# Redesigning a nanobody against an Enterococcus glycosyltransferase

The target, an Enterococcus glycosyltransferase or part of one: MNILKSNTVTILLSTYNGEKYLVEQIESLIAQKDVEVNILVRDDGSTDATKKILSKYEKFGLIKWYTGKKLGPA

The starting binder, a 125-residue nanobody: QVQLVESGGGSVQAGGSLRLSCVASGDTDSVKAYGWFRQAPGKEREGVAALLTVNGRTYYADSVKGRFTVSLDNAKNTVYLQMNSLKPEDTALYYCAANLENLLEVLTGSGDNYWGQGTQVTVSA

Folding the sequences together gives this model.
């Protein structure tokens, strides 16, 4: 049998105020061929549209996400 | 430029099945995602199902998960929505959508989607 099964990978992603780039980032991950991608996003306390974007993707099961603590480089 | 023509709507009793078709024409090679939306009388239009063309992955609203299946026949440029175990609350005008940019816009109905004219599905108790 020469057909390879798709593998599943989990991608861990952190974001903070990522409204300008988050859609492109998520879309590139879900477009992977030959690999089923599970995406878990930690939001580090965003105040822009980041959490709204994450909720839209979560509604259809494309990602899981949660808000983490703002630990920053401090 | 993409044109979408839906068909396959009709009336069915609760528990029945229907298959909707959406024939795509024009610049179909540029389509990144196809989806299905529905709008019931007095309600907001809602996303039902979507398919990403590059890998064939499918996505569903919770209200239809396990009952509806979206698929694409690339040879016919036709998107299908198989609807099983239909309920009266599935009664709506169903729209096919296509997006050249990303999946999110198909899921949300925002952005520069191409739309079909809609096909009516009526489910009687």
């Amino acid at each position: 049998m020469n057909i390879l099964k798709s593998n599943t990978v989990t991608i861990l992603l952190s974001t903070y105020n990522g409204e300008k780039y988050l859609v492109e980032q998520i879309e590139s991950l879900i477009a992977q061929k030959d690999v089923e991608v599970n995406i878990l996003v930690r939001d580090d306390g965003s105040t822009d549209a980041t959490k709204k974007i994450l909720s839209k993707y979560e509604k259809f099961g494309l990602i899981k996400w949660y808000t983490g603590k703002k630990l920053g480089p401090a | 430029q993409v044109q979408l023509v839906e068909s396959g709507g009709g009336s069915v009793q609760a528990g029945g099945s229907l298959r909707l078709s959406c024939v795509a024409s024009g610049d179909t090679d540029s389509v990144k995602a196809y989806g299905w939306f529905r709008q019931a009388p007095g309600k907001e239009r809602e996303g039902v199902a979507a398919l990403l063309t590059v890998n064939g992955r499918t996505y569903y609203a919770d209200s239809v998960k396990g009952r509806f299946t979206v698929s694409l026949d690339n040879a016919k440029n036709t998107v299908y929505l198989q609807m099983n175990s239909l309920k009266p609350e599935d009664t709506a005008l169903y729209y096919c959508a296509a997006n050249l940019e990303n999946l999110l816009e198909v899921l949300t109905g925002s952005g520069d989607n191409y739309w079909g004219q809609g096909t009516q599905v009526t489910v009687s108790a």

The site joins a helical surface of the target to neighbouring loops and a strand. The binder's CDR3 loop hydrogen-bonds through its backbone to target Glu27 and lays leucines against target Ile30, Lys56, Tyr57, Phe60 and Leu62. Its CDR2 loop follows the target from Ile30 to Glu36 and also reaches Leu62.

All structures and binding outcomes here are computed, and none comes from an experiment. Numbering runs sequentially along each chain, without an antibody scheme. Every substitution is made in the reference, the best binder so far, which changes only when a design outscores it.

## Design 1

Binder Tyr59 rests on target Leu62, and binder Thr108 on target Lys56. What follows from changing tyrosine 59 to threonine and threonine 108 to glycine?

Prediction: The design scores about level with the reference and is not kept. Thr59 contacts target Phe60 and Leu62 and hydrogen-bonds to the Phe60 backbone, while Gly108 has no lasting contact. Gains and losses may cancel.

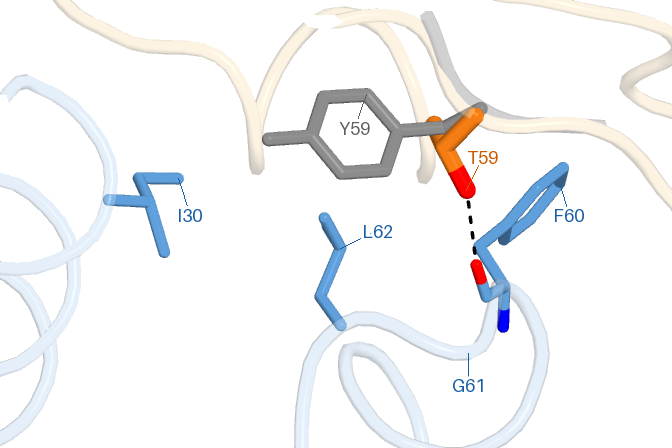
Tyrosine 59 to threonine near target Phe60 and Leu62, with the old side chain gray, the new one orange and target residues blue. These views use one predicted model apiece and draw its polar contacts as dashes; some don't hold up in repeat predictions, and the text doesn't count them.

## Design 2

Binder Leu104 lies against target Lys56 and Tyr57, its backbone bonded to Glu27. Does changing leucine 104 to isoleucine matter?

Prediction: The design is superior by the score and becomes the reference. The residue keeps the same partners, so contacts do not explain the gain.

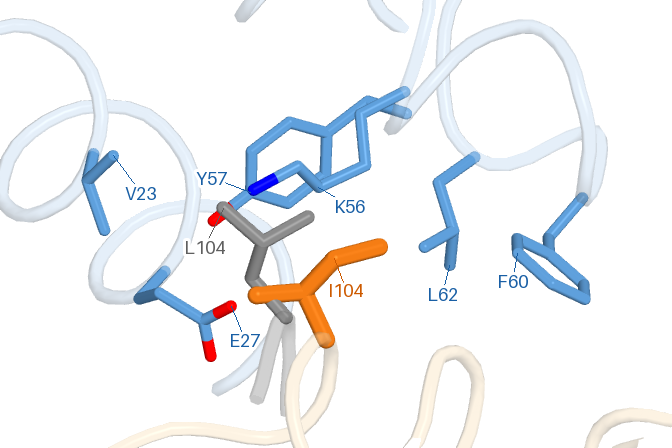
Leucine 104 to isoleucine, with target Glu27, Lys56 and Tyr57.

## Design 3

Binder Leu107 meets target Phe60, while binder Ser110 grazes target Lys56. What about leucine 107 to isoleucine with serine 110 to tyrosine?

Prediction: The pair scores below the reference. Ile107 touches target Phe60 and Leu62, and Tyr110 remains peripheral. Nothing in these contacts accounts for the decline.

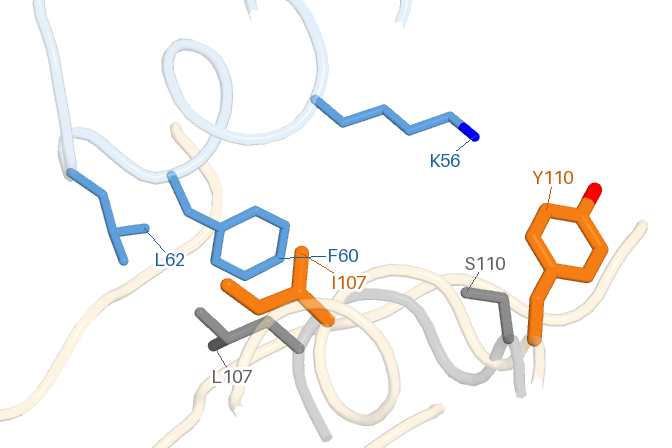
Leucine 107 to isoleucine and serine 110 to tyrosine, with target Lys56, Phe60 and Leu62.

## Design 4

Binder Tyr59 touches target Leu62, and binder Thr108 now touches target Lys56 and Phe60. How do tyrosine 59 to leucine and threonine 108 to serine fare?

Prediction: They are predicted to destabilize the complex. Leu59 retains its partner, but Ser108 hardly reaches the target, and binder Arg57 loses target Val35 and Glu36. Either loss could contribute.

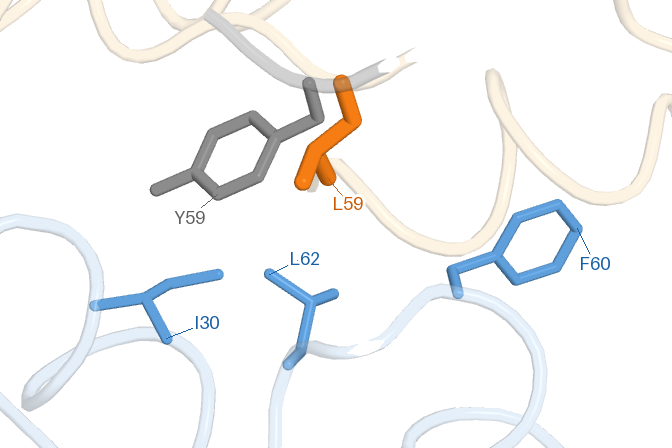
Tyrosine 59 to leucine, with target Ile30, Phe60 and Leu62.

## Design 5

Binder Leu103 covers target Ile30 and Leu62, and binder Ile104 covers target Lys56 and Tyr57. What if we change leucine 103 to isoleucine and isoleucine 104 to tyrosine?

Prediction: This design scores above the reference, and both substitutions carry forward. Both backbones still bond to target Glu27. Ile103 gives up the leucine's packing, whereas Tyr104 adds target Val23 and Ile53. The ring plausibly fills hydrophobic space between the helices, though this pair alone cannot assign credit.

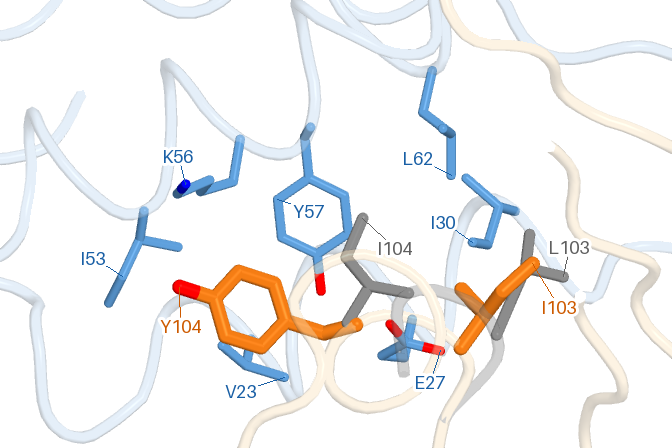
Isoleucine 104 to tyrosine and leucine 103 to isoleucine, with target Val23, Glu27, Ile53 and Tyr57.

## Design 6

Binder Gly56 has no regular partner, and binder Thr108 leans on target Lys56. What do glycine 56 to aspartate and threonine 108 to glutamate do?

Prediction: They are predicted to stabilize the complex, and both join the reference. Asp56 finds no consistent contact, Glu108 stays against target Lys56, and binder Leu107 gains target Lys56 and Tyr57. Attraction between glutamate and lysine is a possible reason, but neither substitution is isolated.

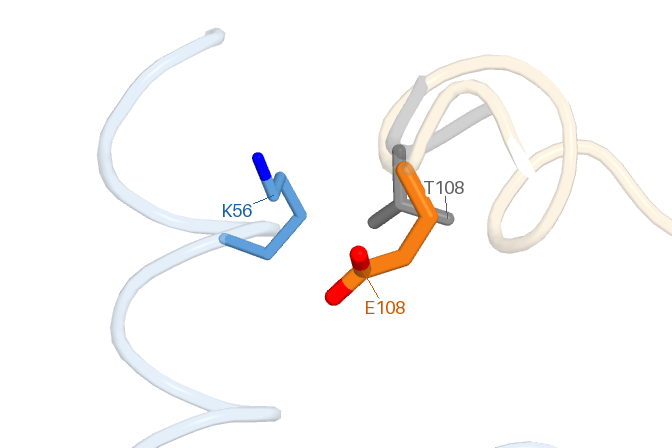
Threonine 108 to glutamate beside target Lys56.

## Design 7

Binder Tyr104 touches target Val23, Ile53, Lys56 and Tyr57; binder Leu107 spans target Lys56, Tyr57, Phe60 and Leu62. How does tyrosine 104 to histidine with leucine 107 to phenylalanine compare?

Prediction: It is far inferior by the score. His104 bonds to target Glu27 but packs only against Val23, while Phe107 trades target Lys56 and Tyr57 for Ile30. Losing those helical contacts probably hurts.

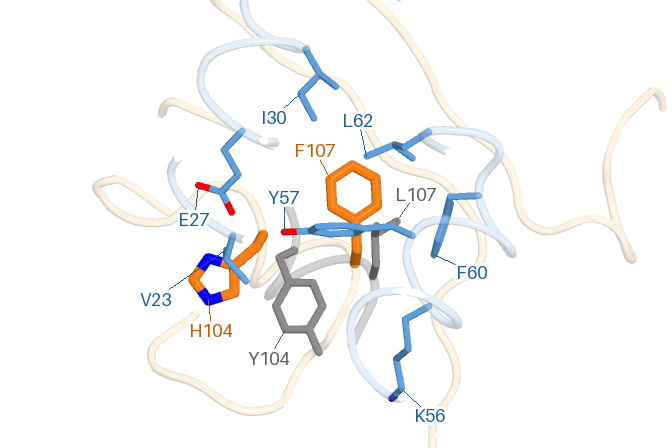
Tyrosine 104 to histidine and leucine 107 to phenylalanine, with target Val23, Lys56, Tyr57 and Phe60.

## Design 8

Binder Tyr59 lies on target Phe60 and Leu62, and binder Tyr104 bridges the target's helices. What comes of tyrosine 59 to tryptophan and tyrosine 104 to aspartate?

Prediction: The design scores far below the reference, with no reliable placement of the binder. A short, charged side chain may suit the hydrophobic space poorly, although tryptophan could also contribute.

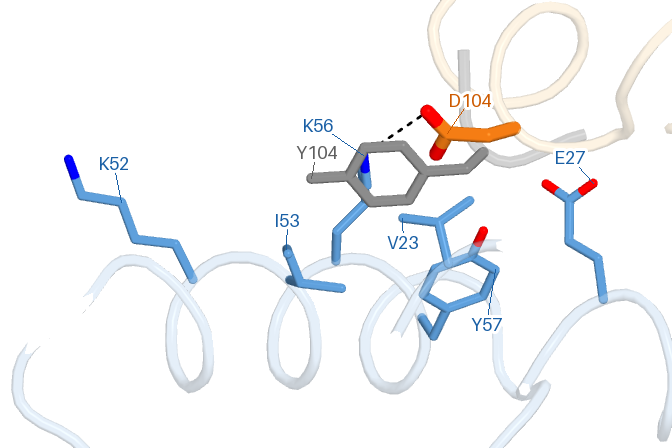
Tyrosine 104 to aspartate, with target Val23, Glu27 and Ile53.

## Design 9

Binder Tyr104 and Glu108 both touch target Lys56. What happens when tyrosine 104 to aspartate comes with glutamate 108 to glutamine instead?

Prediction: The pair is predicted to destabilize the complex greatly, again leaving its geometry uncertain. Suspicion falls on the shared aspartate, which target Glu27 might repel.

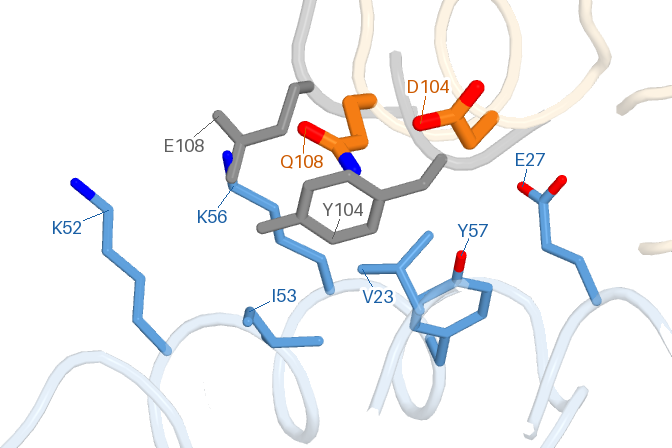
Tyrosine 104 to aspartate and glutamate 108 to glutamine, with target Glu27 and Lys56.

## Design 10

Binder Ile103 and Tyr104 bond through their backbones to target Glu27, with the ring between the helices. Where do isoleucine 103 to leucine and tyrosine 104 to tryptophan lead?

Prediction: The result is inferior by the score. Both positions keep their partners, although binder Glu108 loses target Lys56. The larger ring may disturb its neighbours, but the leucine could matter too.

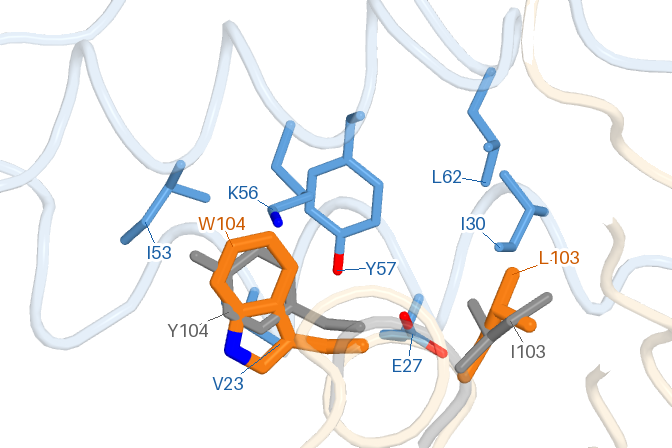
Tyrosine 104 to tryptophan and isoleucine 103 to leucine, with target Glu27, Ile53 and Lys56.

## Design 11

Binder Asn102 sits against target Glu27, which also bonds to the backbone of binder Ile103. What would you expect from asparagine 102 to valine and isoleucine 103 to valine?

Prediction: This design scores far below the reference and yields no trustworthy arrangement. Adjacent valines might reshape the loop, but there are no dependable contacts to check.

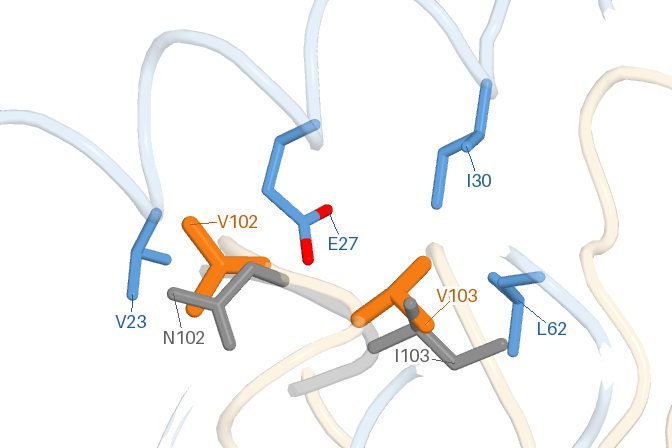
Isoleucine 103 to valine and asparagine 102 to valine, with target Glu27 and Ile30.

## Design 12

Binder Asn55 hydrogen-bonds to the target backbone at Ile30 and Gln32; binder Leu107 covers target Lys56, Tyr57, Phe60 and Leu62. What of asparagine 55 to phenylalanine with leucine 107 to phenylalanine?

Prediction: Together they are predicted to destabilize the complex severely. The binder shifts, Phe55 settles on target Val35 and Glu36, and Phe107 retains only target Phe60 and Leu62. A phenyl ring cannot replace an amide's hydrogen bonds, which may explain part of the loss.

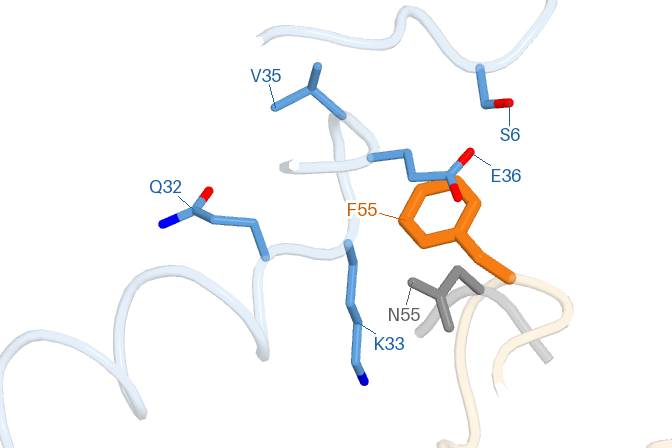
Asparagine 55 to phenylalanine near target Gln32, Val35 and Glu36, with the old binder overlaid on the new pose.

## Design 13

Binder Ile103 bonds to target Glu27, and binder Glu108 meets target Lys56. How does the complex respond to isoleucine 103 to tyrosine and glutamate 108 to aspartate?

Prediction: By the score, the design is far inferior, and the binder cannot be placed with confidence. Extra bulk at 103 or shorter reach at 108 could be responsible.

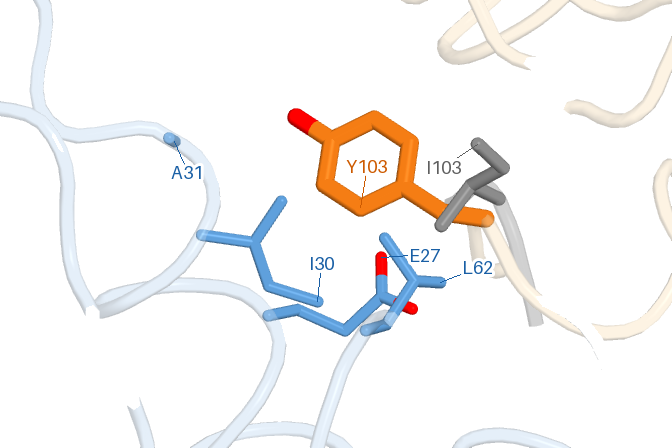
Isoleucine 103 to tyrosine, with target Glu27, Ile30 and Leu62.

## Design 14

Binder Asn102 rests against target Glu27. What does asparagine 102 to glycine do alone?

Prediction: It scores below the reference. Gly102 only brushes target Glu27, suggesting that the asparagine supplies useful contact or restrains the loop.

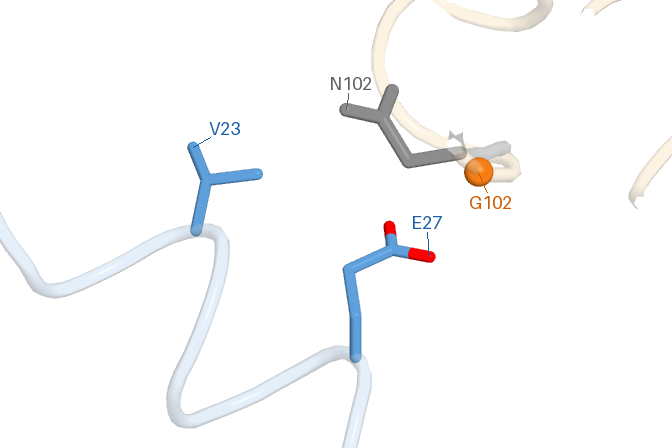
Asparagine 102 to glycine, with target Val23 and Glu27.

## Design 15

Binder Asn55 bonds to target Ile30 and Gln32, while binder Tyr104 reaches target Val23 and Ile53. What follows from asparagine 55 to alanine and tyrosine 104 to asparagine?

Prediction: The pair scores far below the reference, and no convincing pose emerges. Removing a hydrogen-bonding amide and an aromatic ring probably weakens the modelled hold of both loops.

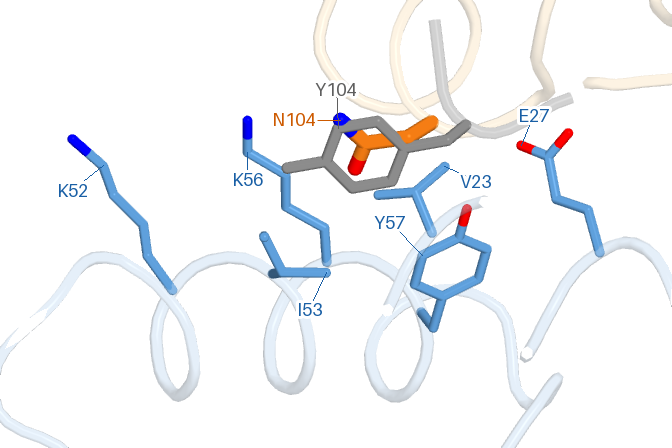
Tyrosine 104 to asparagine, with target Val23, Ile53 and Tyr57.

## Design 16

Binder Tyr104 contacts target Val23, Ile53, Lys56 and Tyr57. What if we restore the starting residue, changing only tyrosine 104 to leucine?

Prediction: This substitution is predicted to destabilize the complex greatly. Leu104 gains target Phe60 but loses Val23 and Ile53. The binder shifts, and its Asn55 loses the bond to target Ile30. Here tyrosine's contribution is isolated, and its reach seems to position the wider interface.

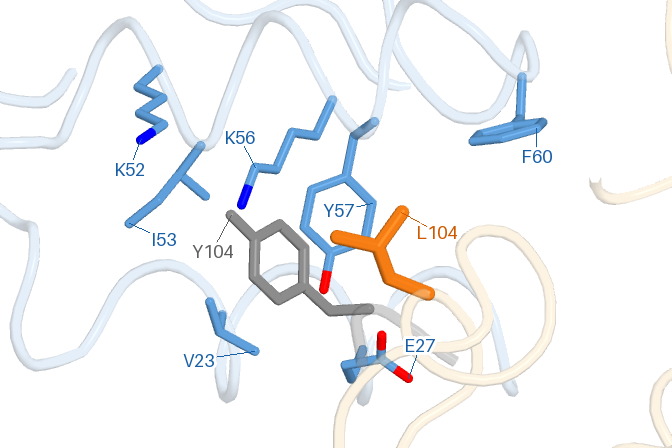
Tyrosine 104 to leucine, with target Val23, Ile53 and Phe60.

## Design 17

Binder Asn102 adjoins target Glu27, and binder Glu108 adjoins target Lys56. How do asparagine 102 to aspartate and glutamate 108 to glycine fare?

Prediction: They are inferior by the score. Asp102 brings a negative charge close to target Glu27, and Gly108 scarcely meets target Lys56. Added repulsion and lost attraction are both plausible.

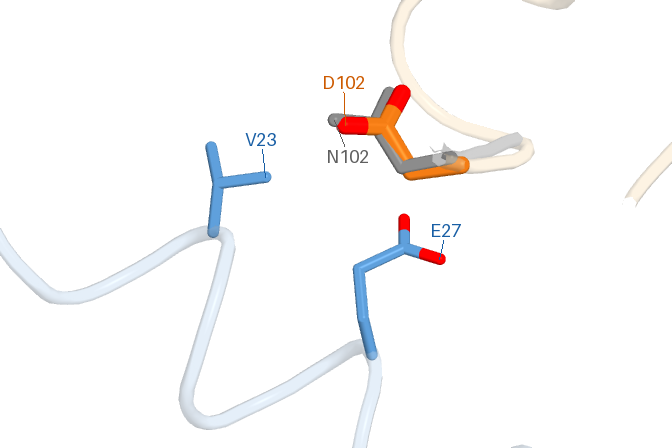
Asparagine 102 to aspartate, with target Val23 and Glu27.

## Design 18

Binder Tyr104 and Leu107 share target Lys56 and Tyr57. What is the effect of tyrosine 104 to arginine with leucine 107 to isoleucine?

Prediction: The design scores far below the reference. Arg104 keeps target Val23, Ile53 and Tyr57 but loses Lys56, while Ile107 loses target Tyr57. Arginine has the reach, but its positive charge may sit poorly near the lysine, and the altered branching at 107 may add a cost.

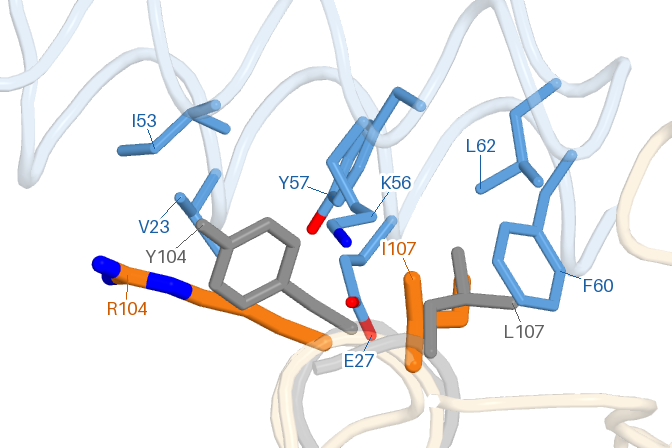
Tyrosine 104 to arginine and leucine 107 to isoleucine, with target Lys56, Tyr57 and Phe60.

## What this target wants

Design 6 is the best overall, scoring far above the start with a confidently predicted interface. It carries glycine 56 to aspartate, leucine 103 to isoleucine, leucine 104 to tyrosine and threonine 108 to glutamate.

Its sequence: QVQLVESGGGSVQAGGSLRLSCVASGDTDSVKAYGWFRQAPGKEREGVAALLTVNDRTYYADSVKGRFTVSLDNAKNTVYLQMNSLKPEDTALYYCAANLENIYEVLEGSGDNYWGQGTQVTVSA

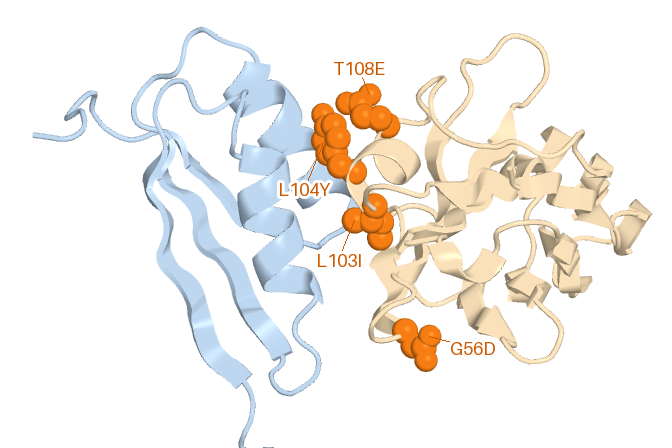
The final complex, with the target pale blue, the binder pale orange and side chains that differ from the start as orange spheres.

In CDR3, the predictions favor tyrosine at 104, an uncharged ring that spans target Val23, Ile53, Lys56 and Tyr57, while the backbone at binder 103 and 104 bonds to target Glu27. They also favor a neutral amide at 102. With less certainty, because the evidence comes from pairs, they favor isoleucine at 103, leucine at 107 over target Phe60 and Leu62, and glutamate at 108 beside target Lys56.

In CDR2, the favored design keeps Asn55 and Arg57 for hydrogen bonds to the target backbone, and Leu52, Val54 and Tyr59 for packing. Threonine may also serve at 59, and binder Asp56 has no demonstrated role.

The predictions argue against leucine at 104 and glycine at 102. Paired substitutions also caution against small polar or charged residues at 104, an acid at 102, aromatic bulk at 55, 103 or 107, and isoleucine at 107.